# A nanobody on the surface of FliS

The nanobody in this study covers a largely helical surface of FliS, a bacterial flagellar secretion chaperone. Hydrophobic side chains lie among charged ones there, and the site extends to a segment near the N-terminus. None of these binders has been made or assayed: all structures and binding effects are predictions.

Target: MNSAMEYRRVEINTSDKVRIVSLLYDGAISFMRMALQGIEDGDIVSKGLYIGKATSIVGELSSSLDMETGGEISPNLKRLYDFILDRLFHANMRNDRDAMDVAIKVLDVLRDAWKDIEKNQHCRPAVEGRPLGMGVRV

Starting nanobody: QVQLQESGGGLVQAGGSLRLSCAASGYTFSDYIFGWYRQAPGKEREFVAAINWGGNTNYADSVKGRFTISRDNAKNTVYLQMNSLKPEDTAVYYCAAYRTILLDSAYWGQGTQVTVSS

Here is the predicted structure of the unmutated complex.
């Protein structure tokens, strides 16, 4: 039968997805730093490649917020992702190192917040409902 | 598309060590996040460890300090070094590959049995 279809999709619970989001942030920051190095070196190909990769990650993160019952957190987080995307666009079009630095700093703050959420999952016993942040749909 | 094959499972005494391997083929290895999950009989599959493109890692609390995930881009292989094994670690271990968290791009291997005797 279809062996490729048996590779298969196993649903990942919400708390595990929070861990993956943290790794996506770390990865996106790494790409942004590589792009920043490209700007400093005059390496336009490298800059474009790594900004593209970072943009893809942040765009996917922003898209994941639209379907959740996130209350107040999801709109604020979406605004921050949109801001990061704007900074990445300007960094690419203008070789703007300051825009890149700002994008990195904002995403780094968000990464720390996600790590705090991850820790709080273990420090707060399960109670009926959704004790973890509503912005995580994944 | 991507294919994942786990190996290295087996029977080991409590306190022992085991190294699992996950060979990946059919894709650009460096673009994926890789993870290890495990499933004990009658339980839900649970997260063990994951590693991103740059080598950043995340571990379940139950395995921190005992398990180490790593990747070798030259061999397109992900490893899980398991030390200080406990009977509670007995499970089928699955390798998983992710492109993004939202897309159905998670690919899973067939699994490898790890049995830790007390």
């Amino acid at each position: 039968m279809n062996s490729a279809m048996e590779y298969r999709r196993v649903e990942i619970n919400t708390s595990d997805k929070v861990r993956i989001v943290s790794l996506l942030y770390d990865g996106a920051i790494s790409f942004m730093r590589m792009a920043l190095q490209g700007i400093e070196d005059g390496d336009i190909v490298s800059k474009g490649l790594y900004i593209g990769k970072a943009t893809s990650i942040v765009g996917e993160l922003s898209s994941s917020l639209d379907m959740e019952t996130g209350g107040e957190i999801s709109p604020n987080l979406k605004r921050l992702y949109d801001f990061i995307l704007d900074r990445l666009f300007h960094a690419n079009m203008r070789n703007d190192r300051d825009a890149m630095d700002v994008a990195i700093k904002v995403l780094d703050v968000l990464r720390d917040a996600w790590k705090d959420i991850e820790k709080n999952q273990h420090c707060r016993p399960a109670v009926e409902g959704r004790p973890l942040g509503m912005g995580v749909r994944v | 598309q991507v294919q994942l094959q786990e190996s290295g499972g087996g029977l080991v005494q409590a306190g022992g060590s085991l190294r699992l391997s996950c060979a990946a083929s059919g894709y650009t290895f460096s673009d994926y996040i890789f993870g290890w999950y495990r499933q004990a009989p009658g339980k839900e599959r649970e997260f063990v460890a994951a590693i991103n493109w740059g080598g950043n890692t995340n571990y379940a609390d139950s395995v921190k300090g005992r398990f180490t995930i790593s990747r070798d881009n030259a061999k397109n292989t992900v490893y899980l070094q398991m030390n200080s094994l406990k009977p509670e670690d007995t499970a089928v271990y699955y390798c998983a590959a992710y492109r993004t968290i939202l897309l159905d791009s998670a690919y899973w291997g067939q699994g490898t049995q790890v049995t830790v005797s007390s």

Numbering runs sequentially along each chain, without an antibody scheme. Each mutant is built on, and compared with, the best design so far, called the template.

## 1. Y59S and Y107F

Following Y59S and Y107F, the modelled complex is about equally stable, and the template stays. Binder residue 59 hydrogen-bonds to FliS Arg19 through its backbone, which serine preserves. In CDR3, Phe107 gains packing against FliS Tyr7, without evident net benefit.

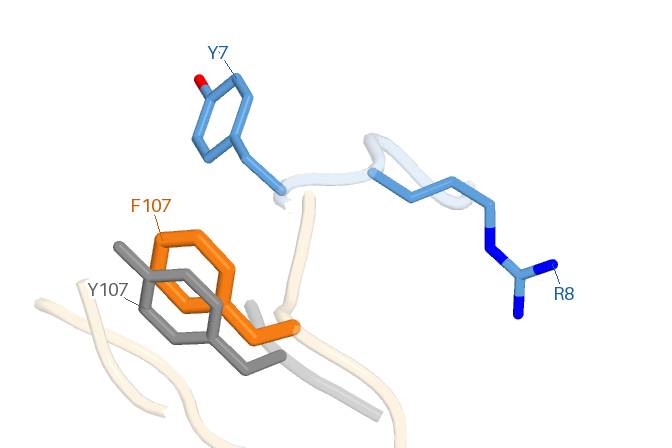
Y107F beside FliS Tyr7 and Arg8, with the old side chain gray, the new one orange and target residues blue. In every panel, a dashed line is a polar contact in that particular model; the text goes by what most predictions agree on, which may be fewer bonds.

## 2. N56R and N58S

N56R with N58S: a worse predicted binder, so both are discarded. In the template's CDR2, Asn56 rests against FliS Asp26, while Asn58 hydrogen-bonds to FliS Arg19 and Glu118. Serine may be too short to bridge that pair, but the mutant cannot be placed reliably, and either change could be responsible.

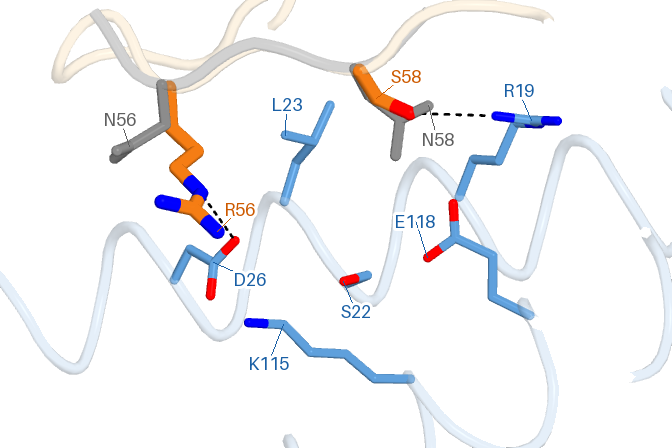
N56R and N58S with FliS Arg19, Leu23, Asp26 and Glu118.

## 3. L103I

Our model suggests that L103I does not appreciably affect recognition of FliS. Binder Leu103 has no steady partner, whereas isoleucine reaches FliS Ile12. The added contact seems to be worth little, and leucine stays.

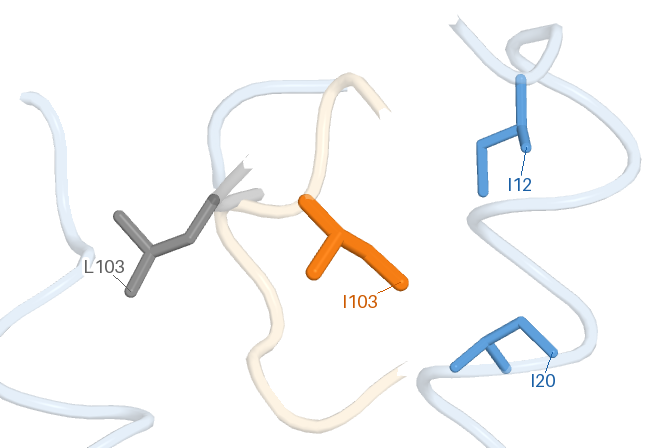
L103I near FliS Ile12 and Ile20, with the old binder overlaid on the new pose.

## 4. Y59K

Versus the template, Y59K is predicted to bind about as well, and is not adopted. Lysine, like serine, keeps the backbone hydrogen bond to FliS Arg19, which probably explains why such different side chains are tolerated.

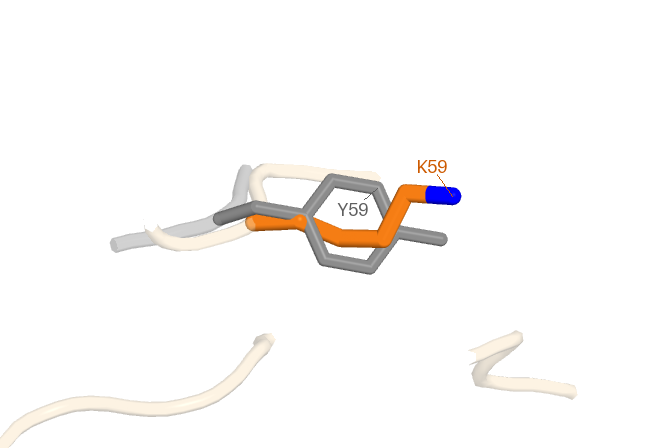
Y59K, with no target residue close enough to be drawn.

## 5. I101L

Following I101L, the complex is expected to be about as stable as before, leaving the template unchanged. Binder Ile101 lies against FliS Lys17 and Val21; leucine merely grazes FliS Glu60. The original packing therefore appears dispensable.

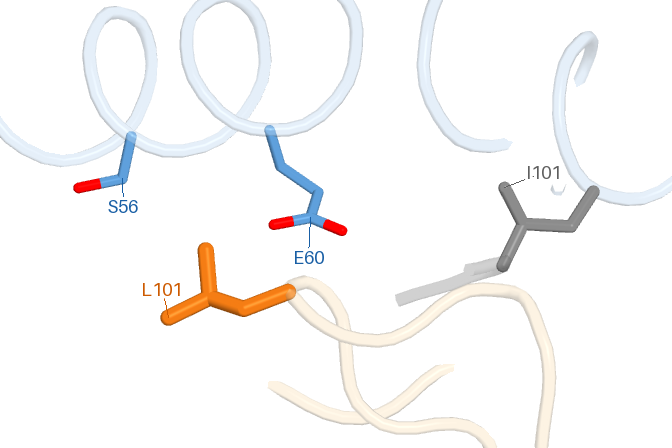
I101L near FliS Ser56 and Glu60, with the old binder overlaid on the new pose.

## 6. N58A and I101V

N58A with I101V: a poorer binder by prediction, and not retained. Alanine lacks the amide that links binder Asn58 to FliS Arg19 and Glu118, while valine shortens the side chain that met FliS Lys17 and Val21. The missing amide is the likelier cause, though no dependable structure confirms this.

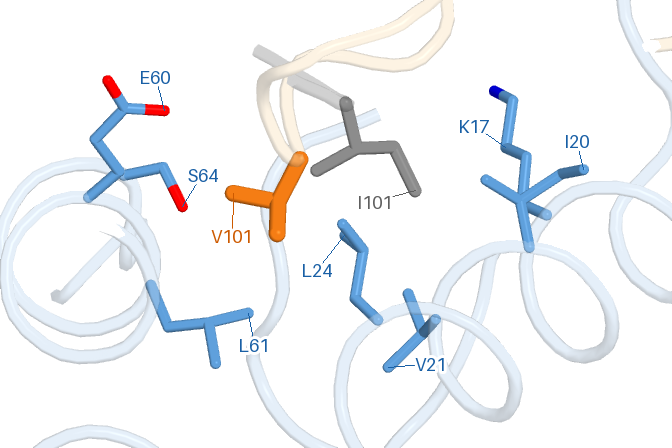
I101V with FliS Lys17, Ile20, Val21 and Glu60.

## 7. N58W and D104Y

Our model suggests that N58W with D104Y severely hinders recognition, and both are dropped. Bulky tryptophan replaces the bridging asparagine, and tyrosine cannot reproduce the salt bridge from binder Asp104 to FliS Arg9. Losing both polar links could explain the large effect, but the mutant's geometry is uncertain.

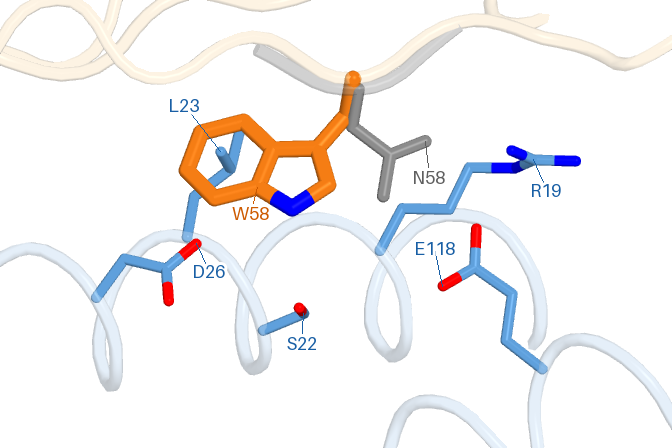
N58W overlaid on the earlier design's pose, near FliS Arg19, Leu23 and Glu118.

## 8. N52Y and L102V

Against the template, the N52Y and L102V mutant is predicted to be much weaker, and is set aside. Binder Asn52 hydrogen-bonds to the backbone of FliS Leu23, and binder Leu102 touches FliS Ser63 and Ser64. A tyrosine ring may not fit so near the helix, although the mutant yields no trustworthy pose.

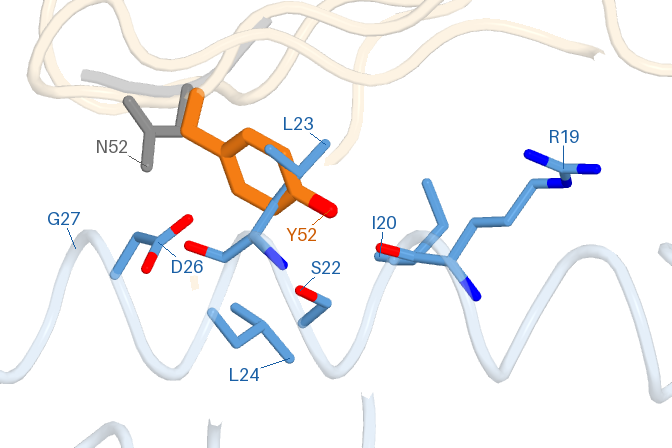
N52Y overlaid on the earlier design's pose, near FliS Leu23, Leu24 and Gly27.

## 9. Y59F, I101Y, L102F and L103S

Following Y59F, I101Y, L102F and L103S, the computed complex is less stable, so the template stands. Phenylalanine should still allow the backbone bond to FliS Arg19. Suspicion falls on CDR3, where rings replace aliphatic groups that met FliS Val21 and Ser64, but the new contacts cannot be established.

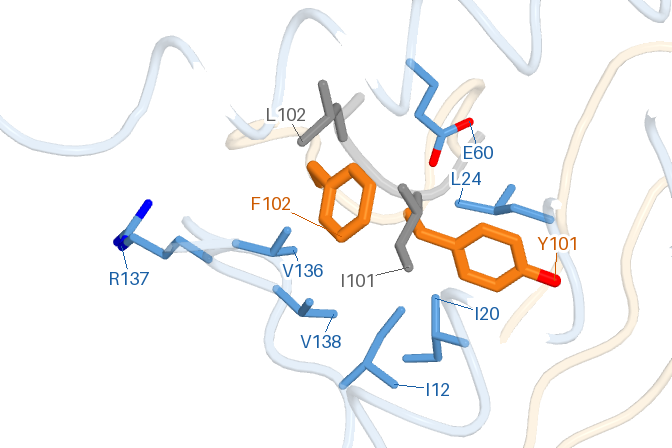
I101Y and L102F with FliS Ile12, Ile20, Leu24 and Glu60.

## 10. N56S and L102G

N56S with L102G: a better predicted binder, and the new template. Binder Ser56 keeps the contact with FliS Asp26, while Gly102 gives up leucine's packing against FliS Ser63 and Ser64. These contacts do not explain the gain; glycine may let CDR3 settle differently.

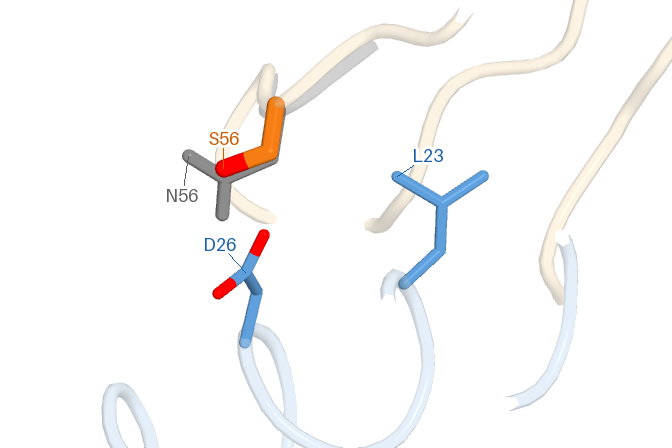
N56S beside FliS Leu23 and Asp26.

## 11. R99P

Our model suggests that R99P enhances recognition, and it is carried forward. Neither arginine nor proline steadily touches the target. However, the backbone of binder Gly102 gains a hydrogen bond to FliS Glu60, while binder Asn52 loses packing against FliS Leu23. Proline restricts backbone rotation and plausibly favors a useful loop shape.

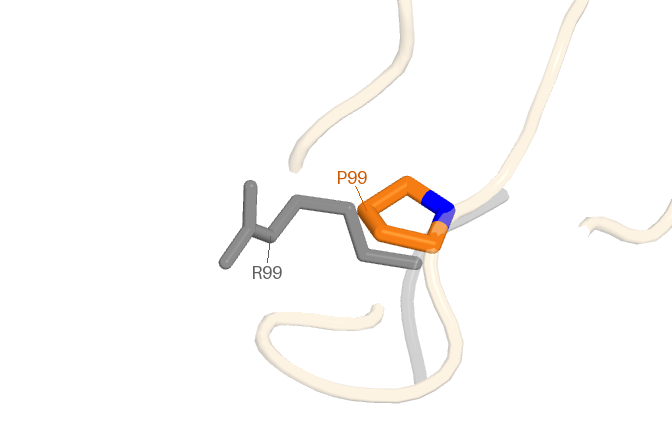
R99P, with no target residue near enough to appear.

## 12. Y98F and I101E

Versus the template, the Y98F and I101E mutant is the stronger predicted binder, and replaces it. Binder Phe98 retains contact with FliS Ile12 and Ile20, hydrophobic partners that need no hydroxyl. Binder Ile101 by now only brushes FliS Glu60, whereas Glu101 hydrogen-bonds to FliS Arg9. That bond uses the binder's backbone, so any role for the new charge is conjecture.

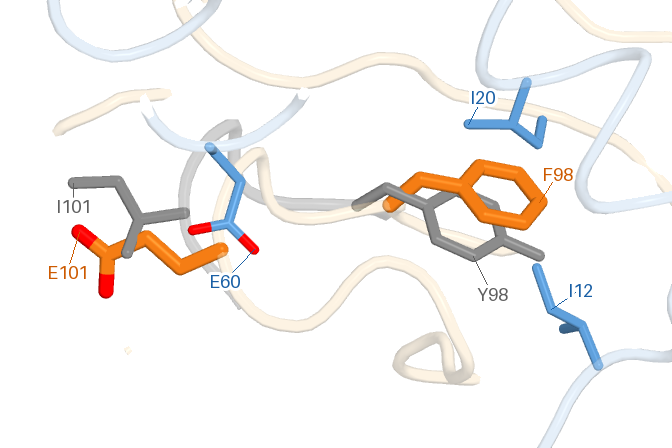
Y98F and I101E with FliS Ile12, Ile20 and Glu60.

## 13. G54V and T100V

Following G54V and T100V, the modelled complex is more stable, and both are kept. Binder Val54 rests against FliS Ser30, which glycine scarcely reached. Binder Val100 keeps threonine's contact with FliS Ile57 and adds FliS Glu60. Both changes supply nonpolar surface and probably improve the fit, though their shares are unknown.

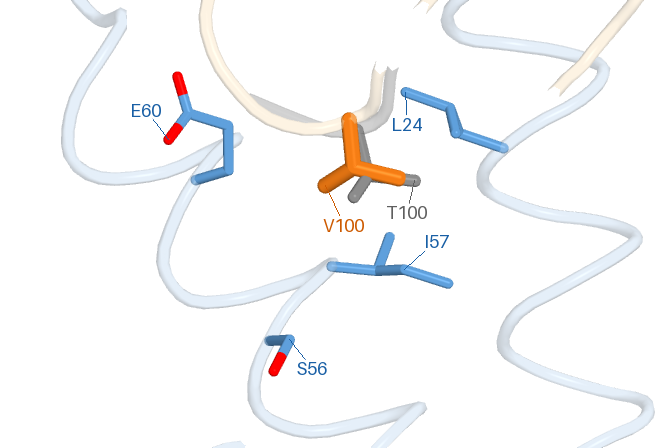
T100V among FliS Leu24, Ser56, Ile57 and Glu60.

## 14. F34M and L103I

F34M with L103I: essentially no change in predicted binding, and no new template. Binder residue 34 makes no steady target contact in either form. Binder Leu103 now meets FliS Leu24, and isoleucine exchanges this for FliS Ser64, apparently an even trade.

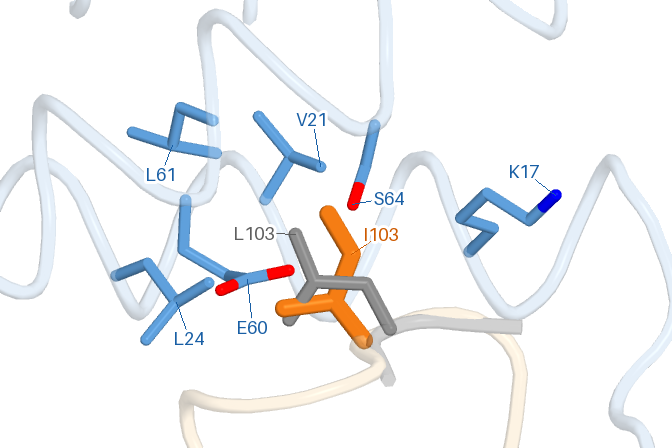
L103I with FliS Leu24, Glu60, Leu61 and Ser64.

## 15. G102Y and D104K

Our model suggests that G102Y with D104K hinders recognition, so neither is kept. In the template, Gly102 makes backbone hydrogen bonds to FliS Arg9 and Glu60, while Asp104 pairs backbones with FliS Ile12 and forms a salt bridge with FliS Lys17. Both replacements make only glancing contacts, and binder Val100 loses FliS Glu60. Tyrosine may distort the loop, and lysine may repel FliS Lys17.

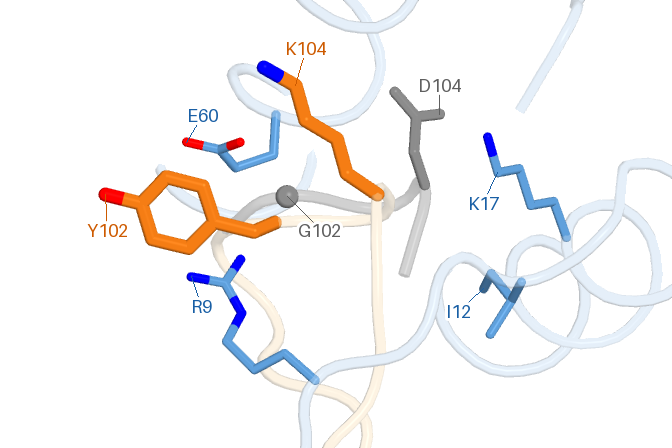
G102Y and D104K with FliS Arg9, Ile12, Lys17 and Glu60.

## 16. F98Y and E101T

Compared with the template, the F98Y and E101T mutant is expected to bind more weakly, and is discarded. Binder Tyr98 still meets FliS Ile12 and Ile20, but Thr101 loses the backbone bond to FliS Arg9. That loss, or a hydroxyl beside hydrophobic groups, may outweigh a new hydrogen bond from binder Ser56 to FliS Asp26.

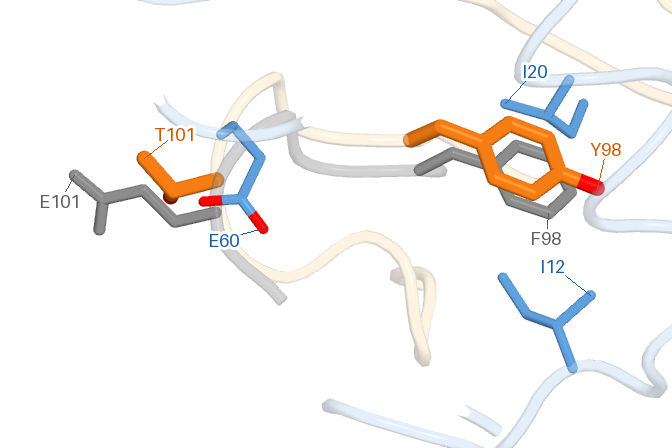
F98Y and E101T with FliS Ile12, Ile20 and Glu60.

## 17. Y32M, F34M, W53M and D104S

Following Y32M, F34M, W53M and D104S, the predicted complex is more stable, and all four are adopted. Binder residues 32 and 34 still lack steady target contacts. Met53 keeps tryptophan's contacts with FliS Phe31 and Ile57 but gives up FliS Leu24 and Gly27. Ser104 keeps the backbone pairing with FliS Ile12, without the salt bridge.

Elsewhere in the binder, Val54 gains FliS Phe31 and Met34, Asn52 regains packing against FliS Leu23, and Tyr107 loses a hydrogen bond to FliS Arg9. Flexible methionine may let CDR2 sit closer, but no single change can be credited.

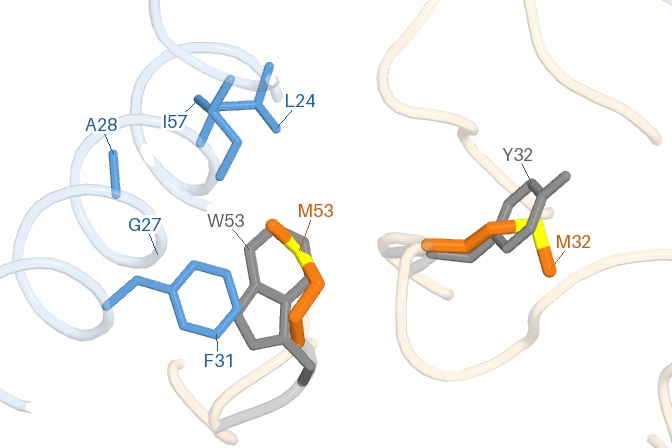
W53M and Y32M with FliS Leu24, Gly27, Phe31 and Ile57.

## What FliS asks of a binder

Mutant 17 is the best design overall, with far better predicted binding than the starting nanobody.

Final sequence: QVQLQESGGGLVQAGGSLRLSCAASGYTFSDMIMGWYRQAPGKEREFVAAINMVGSTNYADSVKGRFTISRDNAKNTVYLQMNSLKPEDTAVYYCAAFPVEGLSSAYWGQGTQVTVSS

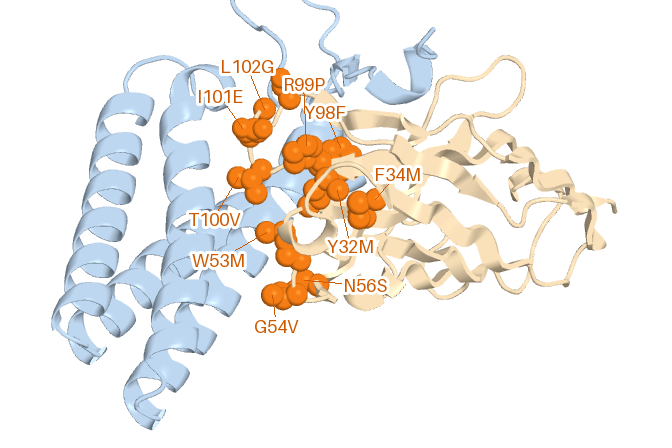
The whole final complex, with FliS pale blue, the binder pale orange and side chains that differ from the start as orange spheres.

The predictions favor nonpolar side chains over the hydrophobic parts of the helices. Binder Ile33, Phe98 and Leu103 together cover FliS Ile20, Leu23 and Leu24, while binder Met53, Val54 and Val100 cover FliS Phe31, Met34 and Ile57.

They also favor keeping the binder's polar anchors: Asn52 at the backbone of FliS Leu23, and Asn58 between FliS Arg19 and Glu118. Every mutant replacing either fares worse, though always with a second change present. Binder Asp31, never varied, pairs with FliS Lys53, while binder position 59 tolerates serine or lysine.

In CDR3, the predictions favor a loop that offers its backbone to FliS Arg9, Val10, Ile12 and Glu60. The best version has Pro99, Glu101, Gly102 and a small polar residue at 104. Judging from combined changes, the things to avoid in the binder are bulky residues at 52 or 58, aromatic rings at 102, and lysine or tyrosine at 104.